Target, a DUF4325 domain-containing protein from Neisseriales: MVTISVASKVKEAYTYENGRTVFNAINNEFEKGNDVELSFDGFTVIPSSFANGCFVVLLEKYGFDRIKQNLKIIHSTKQINQMIKSRLEFENVRINQM

Starting antibody Fv: VH: EVQLVESGGGLVKPGGSLKLSCTASGFTFSSYNMSWVRQTPEKRLEWVAFISKDGSSTYYPDTVKGRFTISRDNAENTLYLQMSSLKSEDTAIYYCARVKRRRFDYWGLGTTLTVSS VL: DIQMTQSPSSLSASLGGRVTITCKASQDISYYVAWYQHKPGKGPRLLIHYAFLLQPGIPSRFSGSGSGRDYSFSISNLEPEDVATYYCLQTFEGYSFGAGTKLELK

Structure prediction before any mutation:
Amino acid sequence: MVTISVASKVKEAYTYENGRTVFNAINNEFEKGNDVELSFDGFTVIPSSFANGCFVVLLEKYGFDRIKQNLKIIHSTKQINQMIKSRLEFENVRINQM
Amino acid sequence: EVQLVESGGGLVKPGGSLKLSCTASGFTFSSYNMSWVRQTPEKRLEWVAFISKDGSSTYYPDTVKGRFTISRDNAENTLYLQMSSLKSEDTAIYYCARVKRRRFDYWGLGTTLTVSS
Amino acid sequence: DIQMTQSPSSLSASLGGRVTITCKASQDISYYVAWYQHKPGKGPRLLIHYAFLLQPGIPSRFSGSGSGRDYSFSISNLEPEDVATYYCLQTFEGYSFGAGTKLELK
């Protein structure tokens, strides 16, 4: 279990690109076979653009079950947790739209 | 290792019918949506059919709707494509493809259908 | 229906070089593009999905980028095994392939 601080990777948790930076840090640990605790200490809100660049990309690479099992969010807020949950749940159910 | 093996291709006259098969191994077949994709003589790739993992939903492009039927037998790890009212423009290499989320992540080697007078 | 306009139709490049292939969608497809390599006598091989995510086992000299309607695929450090036809596929709504790009070595 490796702890990653969002604040250690980005100055702001706002843009899609900020999200991608954090995605890359998580992905590096997942490729090593490590579980990740992601700390939002220092942040109170994130927009959907950040969530898309980080968590939706993780969903597209690993799938929902893998995220649930191998990623934990710590030092977070209600808004951050709800943004992550809503973006992942919305995108997860779209996989069979034809 | 994931393997998809197509069979049943051949030469058919216009208006004819043919049924393709695809045998799957190396993965839990019933856990995956499946698709047929064809390559035309002009080297274009065209999606032709999709079936959900439990067989409850099927989808087709307008070019084949009403003429092609995709089906599966999960007990036999086999995917099917029943083709009828065949036209010369159906001449192609037909690939069985596994669907992961939205993408075709594994394909077979293909089986060739030729529709000619 | 979403159309994918792939360019160029063919290209020739030297060993060790770099090539770039583009696909333009008729509407925003939100990164839902995959890139395939196809060699005669074989099934297509998935290289990249979600515009930039490499499939397991695919070398990092393959890359993808883009957003909205405009997407690019690049091969660096070209090797003889890269001689193939390459296709983009939109997976946003239904499935539409680009027309393909035939890559040859000089």

The site was largely helical. The light chain lay against target Tyr16, Arg20, Val57, Glu60, Lys61 and Glu91, the third heavy-chain loop reached Leu59, Glu60, Arg94 and Ile95, and aromatic residues from both chains met the terminal Met98. Numbering is sequential along each chain, and binder residues carry a heavy-chain or light-chain label. All structures and binding effects described here were predicted by computation, not measured.

The first trial, light-chain Tyr32Leu, removed a tyrosine that hydrogen-bonded to target Glu60 and Glu91. Relative to the starting design, the variant was predicted to be an equivalent binder. Leucine only grazed target Glu60 and Arg94, and heavy-chain Arg101 traded its salt bridge to target Glu60 for contacts with Lys61 and Gly63. The tyrosine's hydrogen bonds apparently contributed little net benefit.

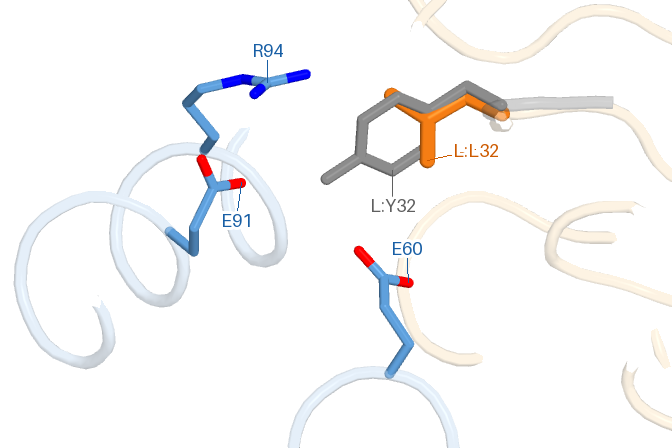
Light-chain Tyr32Leu near target Glu60, Glu91 and Arg94, with the old side chain gray, the new one orange and target residues blue. These views use one predicted model apiece and draw its polar contacts as dashes; the discussion ignores those that don't recur across predictions.

Trial 2 combined heavy-chain Arg101Tyr + light-chain Phe92Asp. The arginine had paired with target Glu60 and rested against Leu59 and Ile95, while the phenylalanine had brushed target Arg94. The modelled variant bound about as tightly as the starting design. Tyrosine kept only target Ile95, and aspartate formed a salt bridge with target Arg94. One ion pair may have offset the other, or neither mattered much.

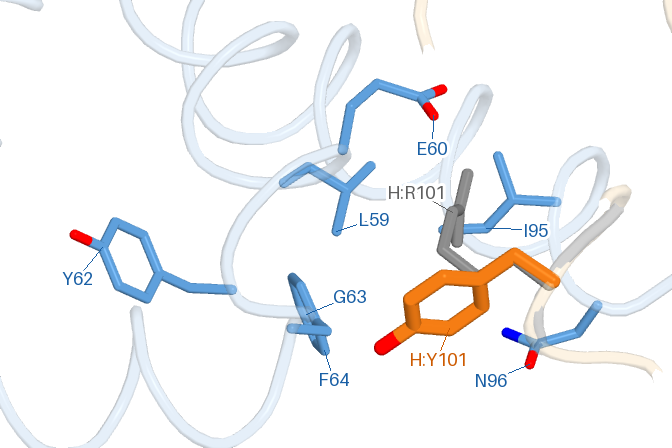
Heavy-chain Arg101Tyr near target Leu59, Glu60 and Ile95.

In trial 3, light-chain Phe52Val removed a ring that lay against target Arg20 and Val57. The replacement was predicted to weaken binding. Valine scarcely reached target Arg20 and lost Val57, so it was probably too short to cover this surface.

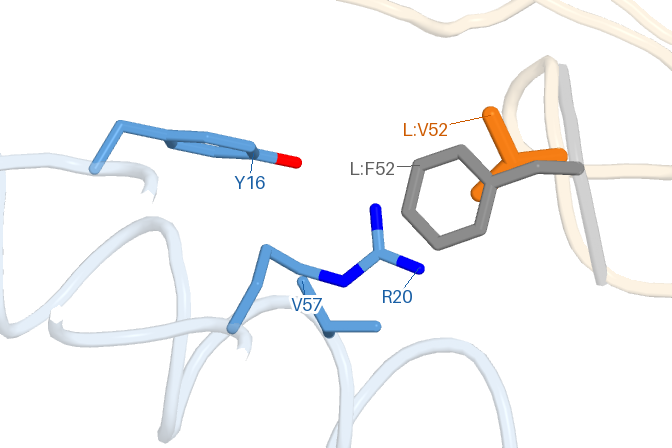
Light-chain Phe52Val near target Tyr16, Arg20 and Val57.

Trial 4, heavy-chain Arg101Ser, changed only the arginine that touched target Leu59, Glu60 and Ile95. The result was an equivalent binder by prediction. Serine retained target Ile95, and new hydrogen bonds linked heavy-chain Arg102 to the backbone of target Met98 and the light-chain Phe92 backbone to target Arg94. The lost salt bridge appeared dispensable, perhaps because these bonds compensated.

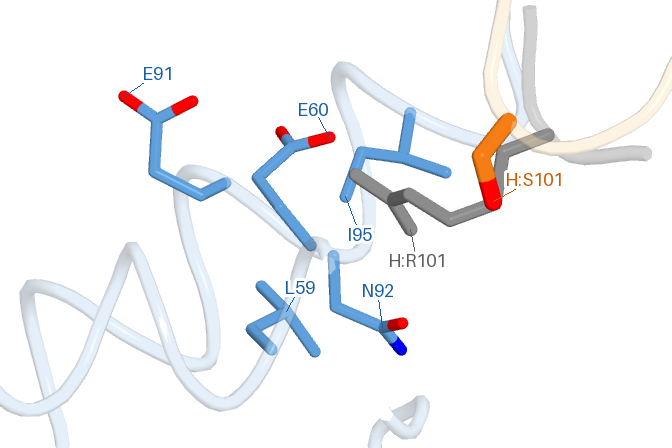
Heavy-chain Arg101Ser near target Leu59, Glu60 and Ile95.

Trial 5 made light-chain Leu53Tyr + Tyr95Ile, where the leucine had contacted target Glu60 and Lys61 and the tyrosine had contacted target Met98. The variant was expected to bind far more loosely than the best design so far. It could not be placed reliably on the target, so contacts offered no explanation and neither replacement could be singled out.

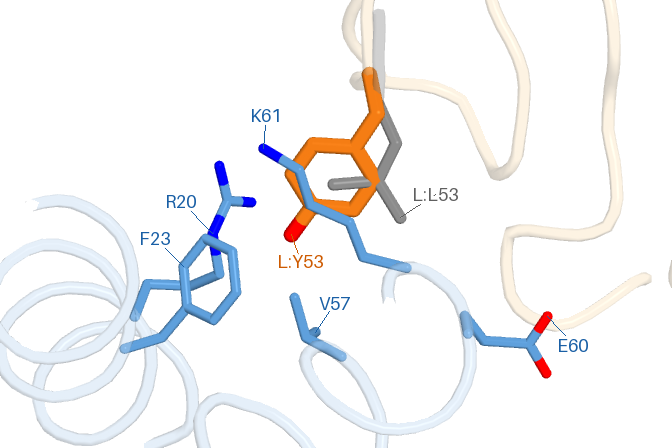
Light-chain Leu53Tyr near target Phe23, Val57, Glu60 and Lys61.

Trial 6 paired heavy-chain Tyr59Phe + light-chain Tyr31Trp. These tyrosines had rested against target Met98 and Tyr16, respectively. The combination weakened predicted binding. Both new rings kept the same partners, leaving the decline unexplained by contacts.

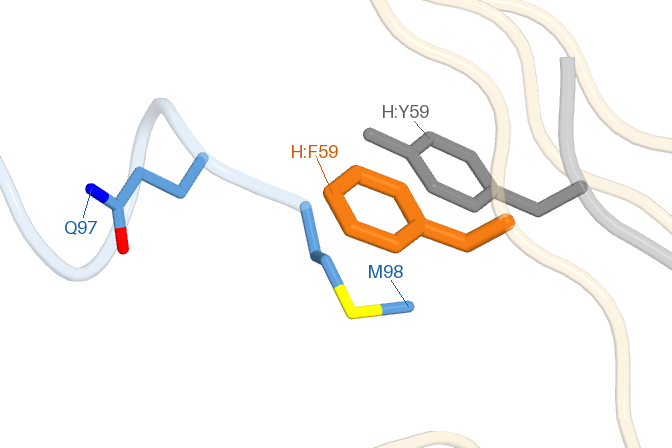
Heavy-chain Tyr59Phe near target Gln97 and Met98.

Trial 7 altered the same two contacts with heavy-chain Tyr59Phe + light-chain Tyr31Asp. This variant was predicted to be a poorer binder than the best design so far. Phenylalanine again met target Met98, but the small, charged aspartate made only glancing contact with target Tyr16. Lost aromatic packing was a plausible cause, although the heavy-chain replacement shared with trial 6 could also have been responsible.

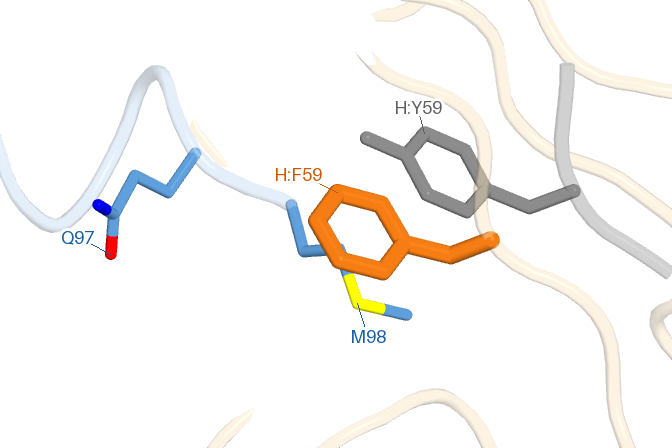
Heavy-chain Tyr59Phe beside target Gln97 and Met98.

Trial 8 introduced heavy-chain Asn33Ser + light-chain Phe52Tyr. The asparagine had lightly touched target Asn96, and the phenylalanine had covered target Arg20 and Val57. The modelled variant bound more loosely. Serine made no lasting contact, and tyrosine kept target Arg20 but lost Val57, while heavy-chain Arg102 gained a salt bridge to target Glu91. As in trial 3, losing the hydrophobic contact with target Val57 may have been costly, though here the serine could have contributed.

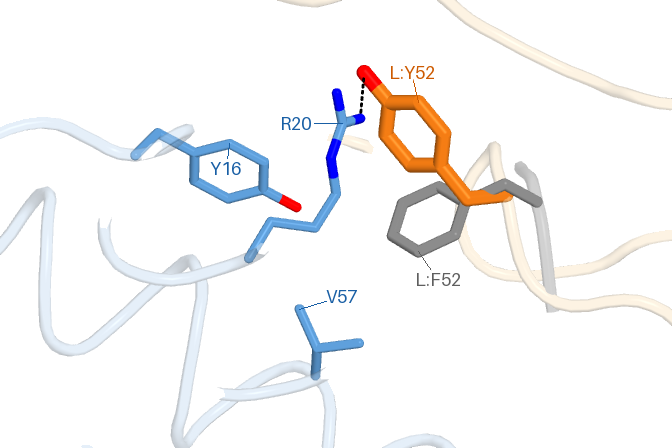
Light-chain Phe52Tyr near target Tyr16, Arg20 and Val57.

In trial 9, heavy-chain Tyr59Leu + light-chain Phe92Arg changed a contact with target Met98 and a marginal one with target Arg94. Computed binding was essentially unchanged. Leucine largely withdrew from the methionine. The new arginine and heavy-chain Arg102 both paired with target Glu91, and the new residue's backbone hydrogen-bonded to target Arg94, although its side chain lay near that like charge. Gains and losses may have cancelled.

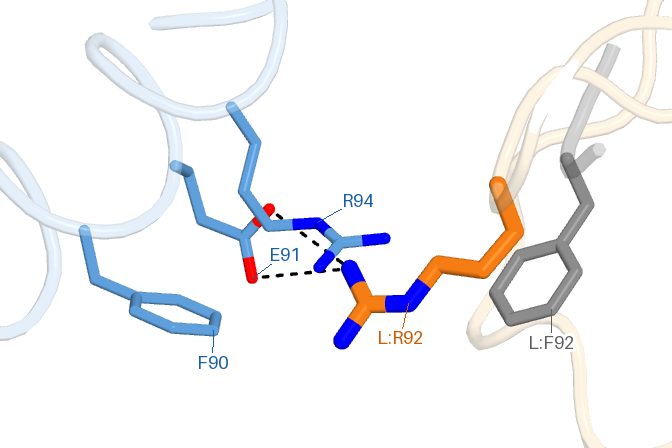
Light-chain Phe92Arg near target Phe90, Glu91 and Arg94.

Trial 10 combined heavy-chain Arg102Phe + light-chain Tyr31Gly. The arginine had lain against target Ile95, close to the positive charge of target Arg94, and the tyrosine had met target Tyr16. Predictions made this a poorer binder. Phenylalanine removed the like-charge pairing and contacted target Arg94, Ile95 and Asn96, but glycine lost target Tyr16 and heavy-chain Arg101 left target Ile95. The lost packing may have outweighed these gains and new light-chain backbone hydrogen bonds to target Asn96.

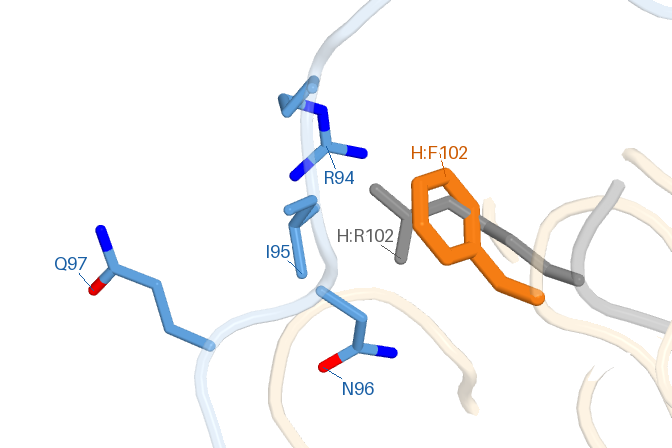
Heavy-chain Arg102Phe near target Arg94, Ile95 and Asn96.

Trial 11, heavy-chain Arg101Val + Arg102Lys, replaced both arginines on target Ile95, the first also touching target Leu59 and Glu60 and the second lying near target Arg94. The variant was expected to bind less tightly. Valine kept only target Ile95, while lysine added target Met98 and stayed near Arg94. Because serine had been tolerated in trial 4, the missing salt bridge was an unlikely sole cause. Valine's branching or lysine's more limited hydrogen bonding may have mattered.

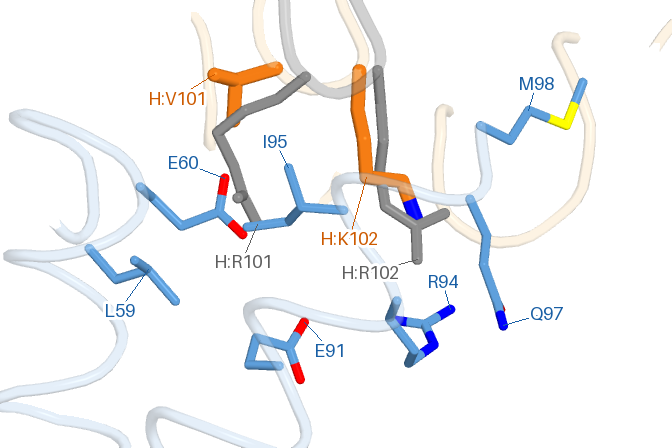
Heavy-chain Arg101Val + Arg102Lys near target Glu60, Arg94, Ile95 and Met98.

Trial 12 made heavy-chain Asn33His + Arg101Lys, changing the light contact with target Asn96 and the contacts with target Leu59, Glu60 and Ile95. The pair weakened predicted binding sharply, and no dependable pose emerged. The tolerance of heavy-chain position 101 in trials 2 and 4 cast some suspicion on the histidine, but it was not tested alone.

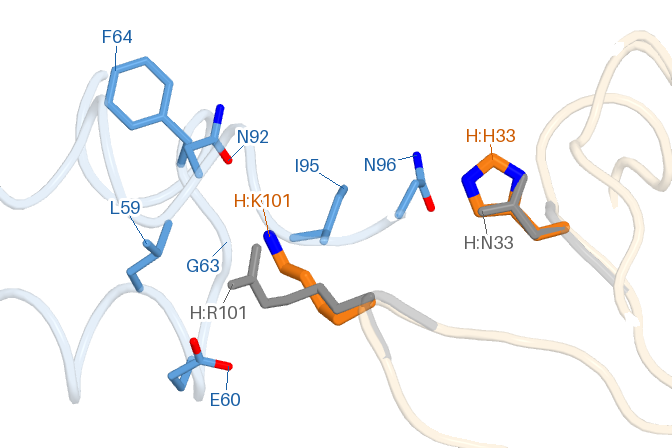
Heavy-chain Asn33His + Arg101Lys, laid onto the earlier design's pose, near target Glu60, Ile95 and Asn96.

Trial 13, light-chain Tyr32Arg, returned to the tyrosine that hydrogen-bonded to target Glu60 and Glu91. The variant was predicted to be a better binder and became the best design so far. Arginine formed salt bridges with both glutamates despite the nearby target Arg94, and heavy-chain Arg101 shifted from its own salt bridge to target Gly63 and the backbone of Glu60 and Lys61. Since leucine had changed little, the gain probably came from placing a positive charge between the acids.

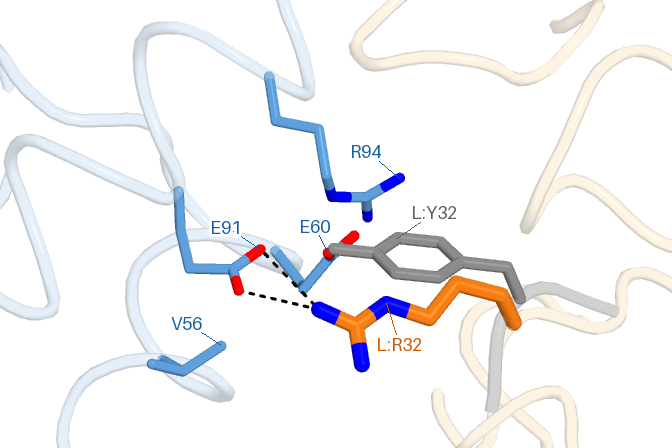
Light-chain Tyr32Arg near target Glu60, Glu91 and Arg94.

Trial 14 added light-chain Tyr50Trp + Leu53Tyr to that design. The tyrosine had contacted target Val57 and Glu60, and the leucine now touched target Phe23, Val57, Glu60 and Lys61. The modelled variant bound far more loosely than the best design so far. Tryptophan gained target Val56 and a hydrogen bond to Tyr16, but the new tyrosine lost target Glu60 and Lys61. Light-chain His49 also lost its hydrogen bond to the target Glu60 backbone, and light-chain Phe52 left target Val57. The larger rings may have crowded the loop, and light-chain Leu53Tyr was shared with trial 5.

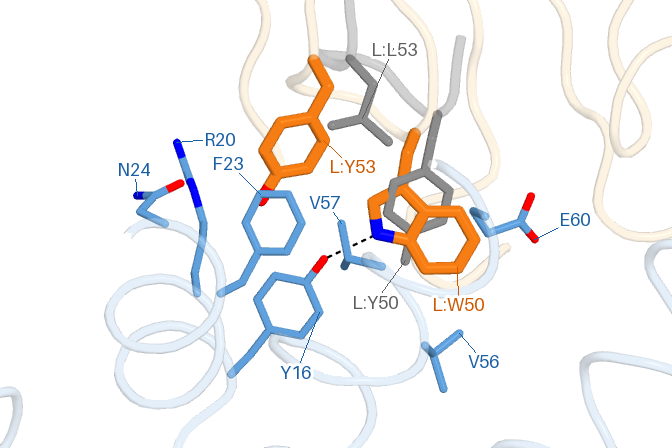
Light-chain Tyr50Trp + Leu53Tyr near target Tyr16, Phe23, Val57 and Glu60.

Trial 15 added heavy-chain Lys100Leu + light-chain Phe92His to the trial 13 design. The lysine had no persistent target contact, and the phenylalanine's backbone hydrogen-bonded to target Arg94. The pair was predicted to strengthen binding and was kept. Leucine likewise stayed off the target, histidine only brushed target Arg94, and light-chain Arg32 gave up target Glu60 while settling against Arg94. These contacts did not explain the gain, which could not be assigned to either replacement.

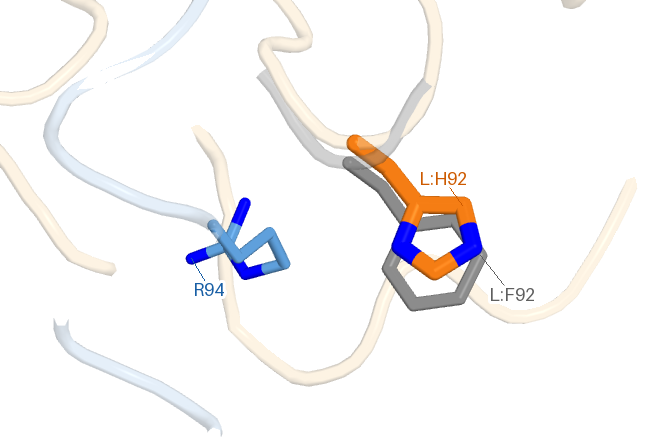
Light-chain Phe92His near target Arg94.

The best design overall carried heavy-chain Lys100Leu and light-chain Tyr32Arg + Phe92His. It was predicted to bind far better than the starting design, with a confidently modelled interface.

Final design: VH: EVQLVESGGGLVKPGGSLKLSCTASGFTFSSYNMSWVRQTPEKRLEWVAFISKDGSSTYYPDTVKGRFTISRDNAENTLYLQMSSLKSEDTAIYYCARVLRRRFDYWGLGTTLTVSS VL: DIQMTQSPSSLSASLGGRVTITCKASQDISYRVAWYQHKPGKGPRLLIHYAFLLQPGIPSRFSGSGSGRDYSFSISNLEPEDVATYYCLQTHEGYSFGAGTKLELK

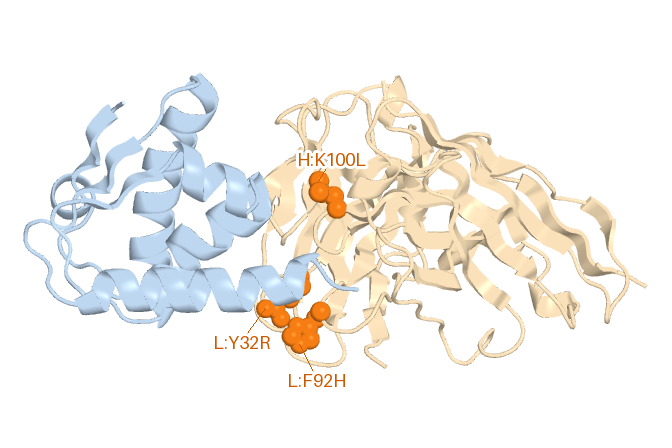
The final complex, with the target pale blue, the binder pale orange and the side chains that differ from the start as orange spheres.

For this target, the predictions favored a positive side chain at light-chain position 32, paired with target Glu91, and a large hydrophobic ring, phenylalanine, at light-chain position 52 over target Arg20 and Val57. On evidence from paired replacements, they also favored light-chain Tyr31 against target Tyr16, light-chain Leu53 against target Phe23, Val57, Glu60 and Lys61, and heavy-chain Leu100 together with light-chain His92. Heavy-chain Trp47, Phe50 and Tyr59 and light-chain Tyr95 provided aromatic packing around target Met98, while heavy-chain Asn33 and Arg102 hydrogen-bonded to the backbone of the target's final residues. Heavy-chain position 101 did not require a charge. The predictions disfavored shrinking light-chain Phe52, as well as every combination that enlarged light-chain Leu53 or replaced light-chain Tyr31, heavy-chain Asn33 or heavy-chain Arg102.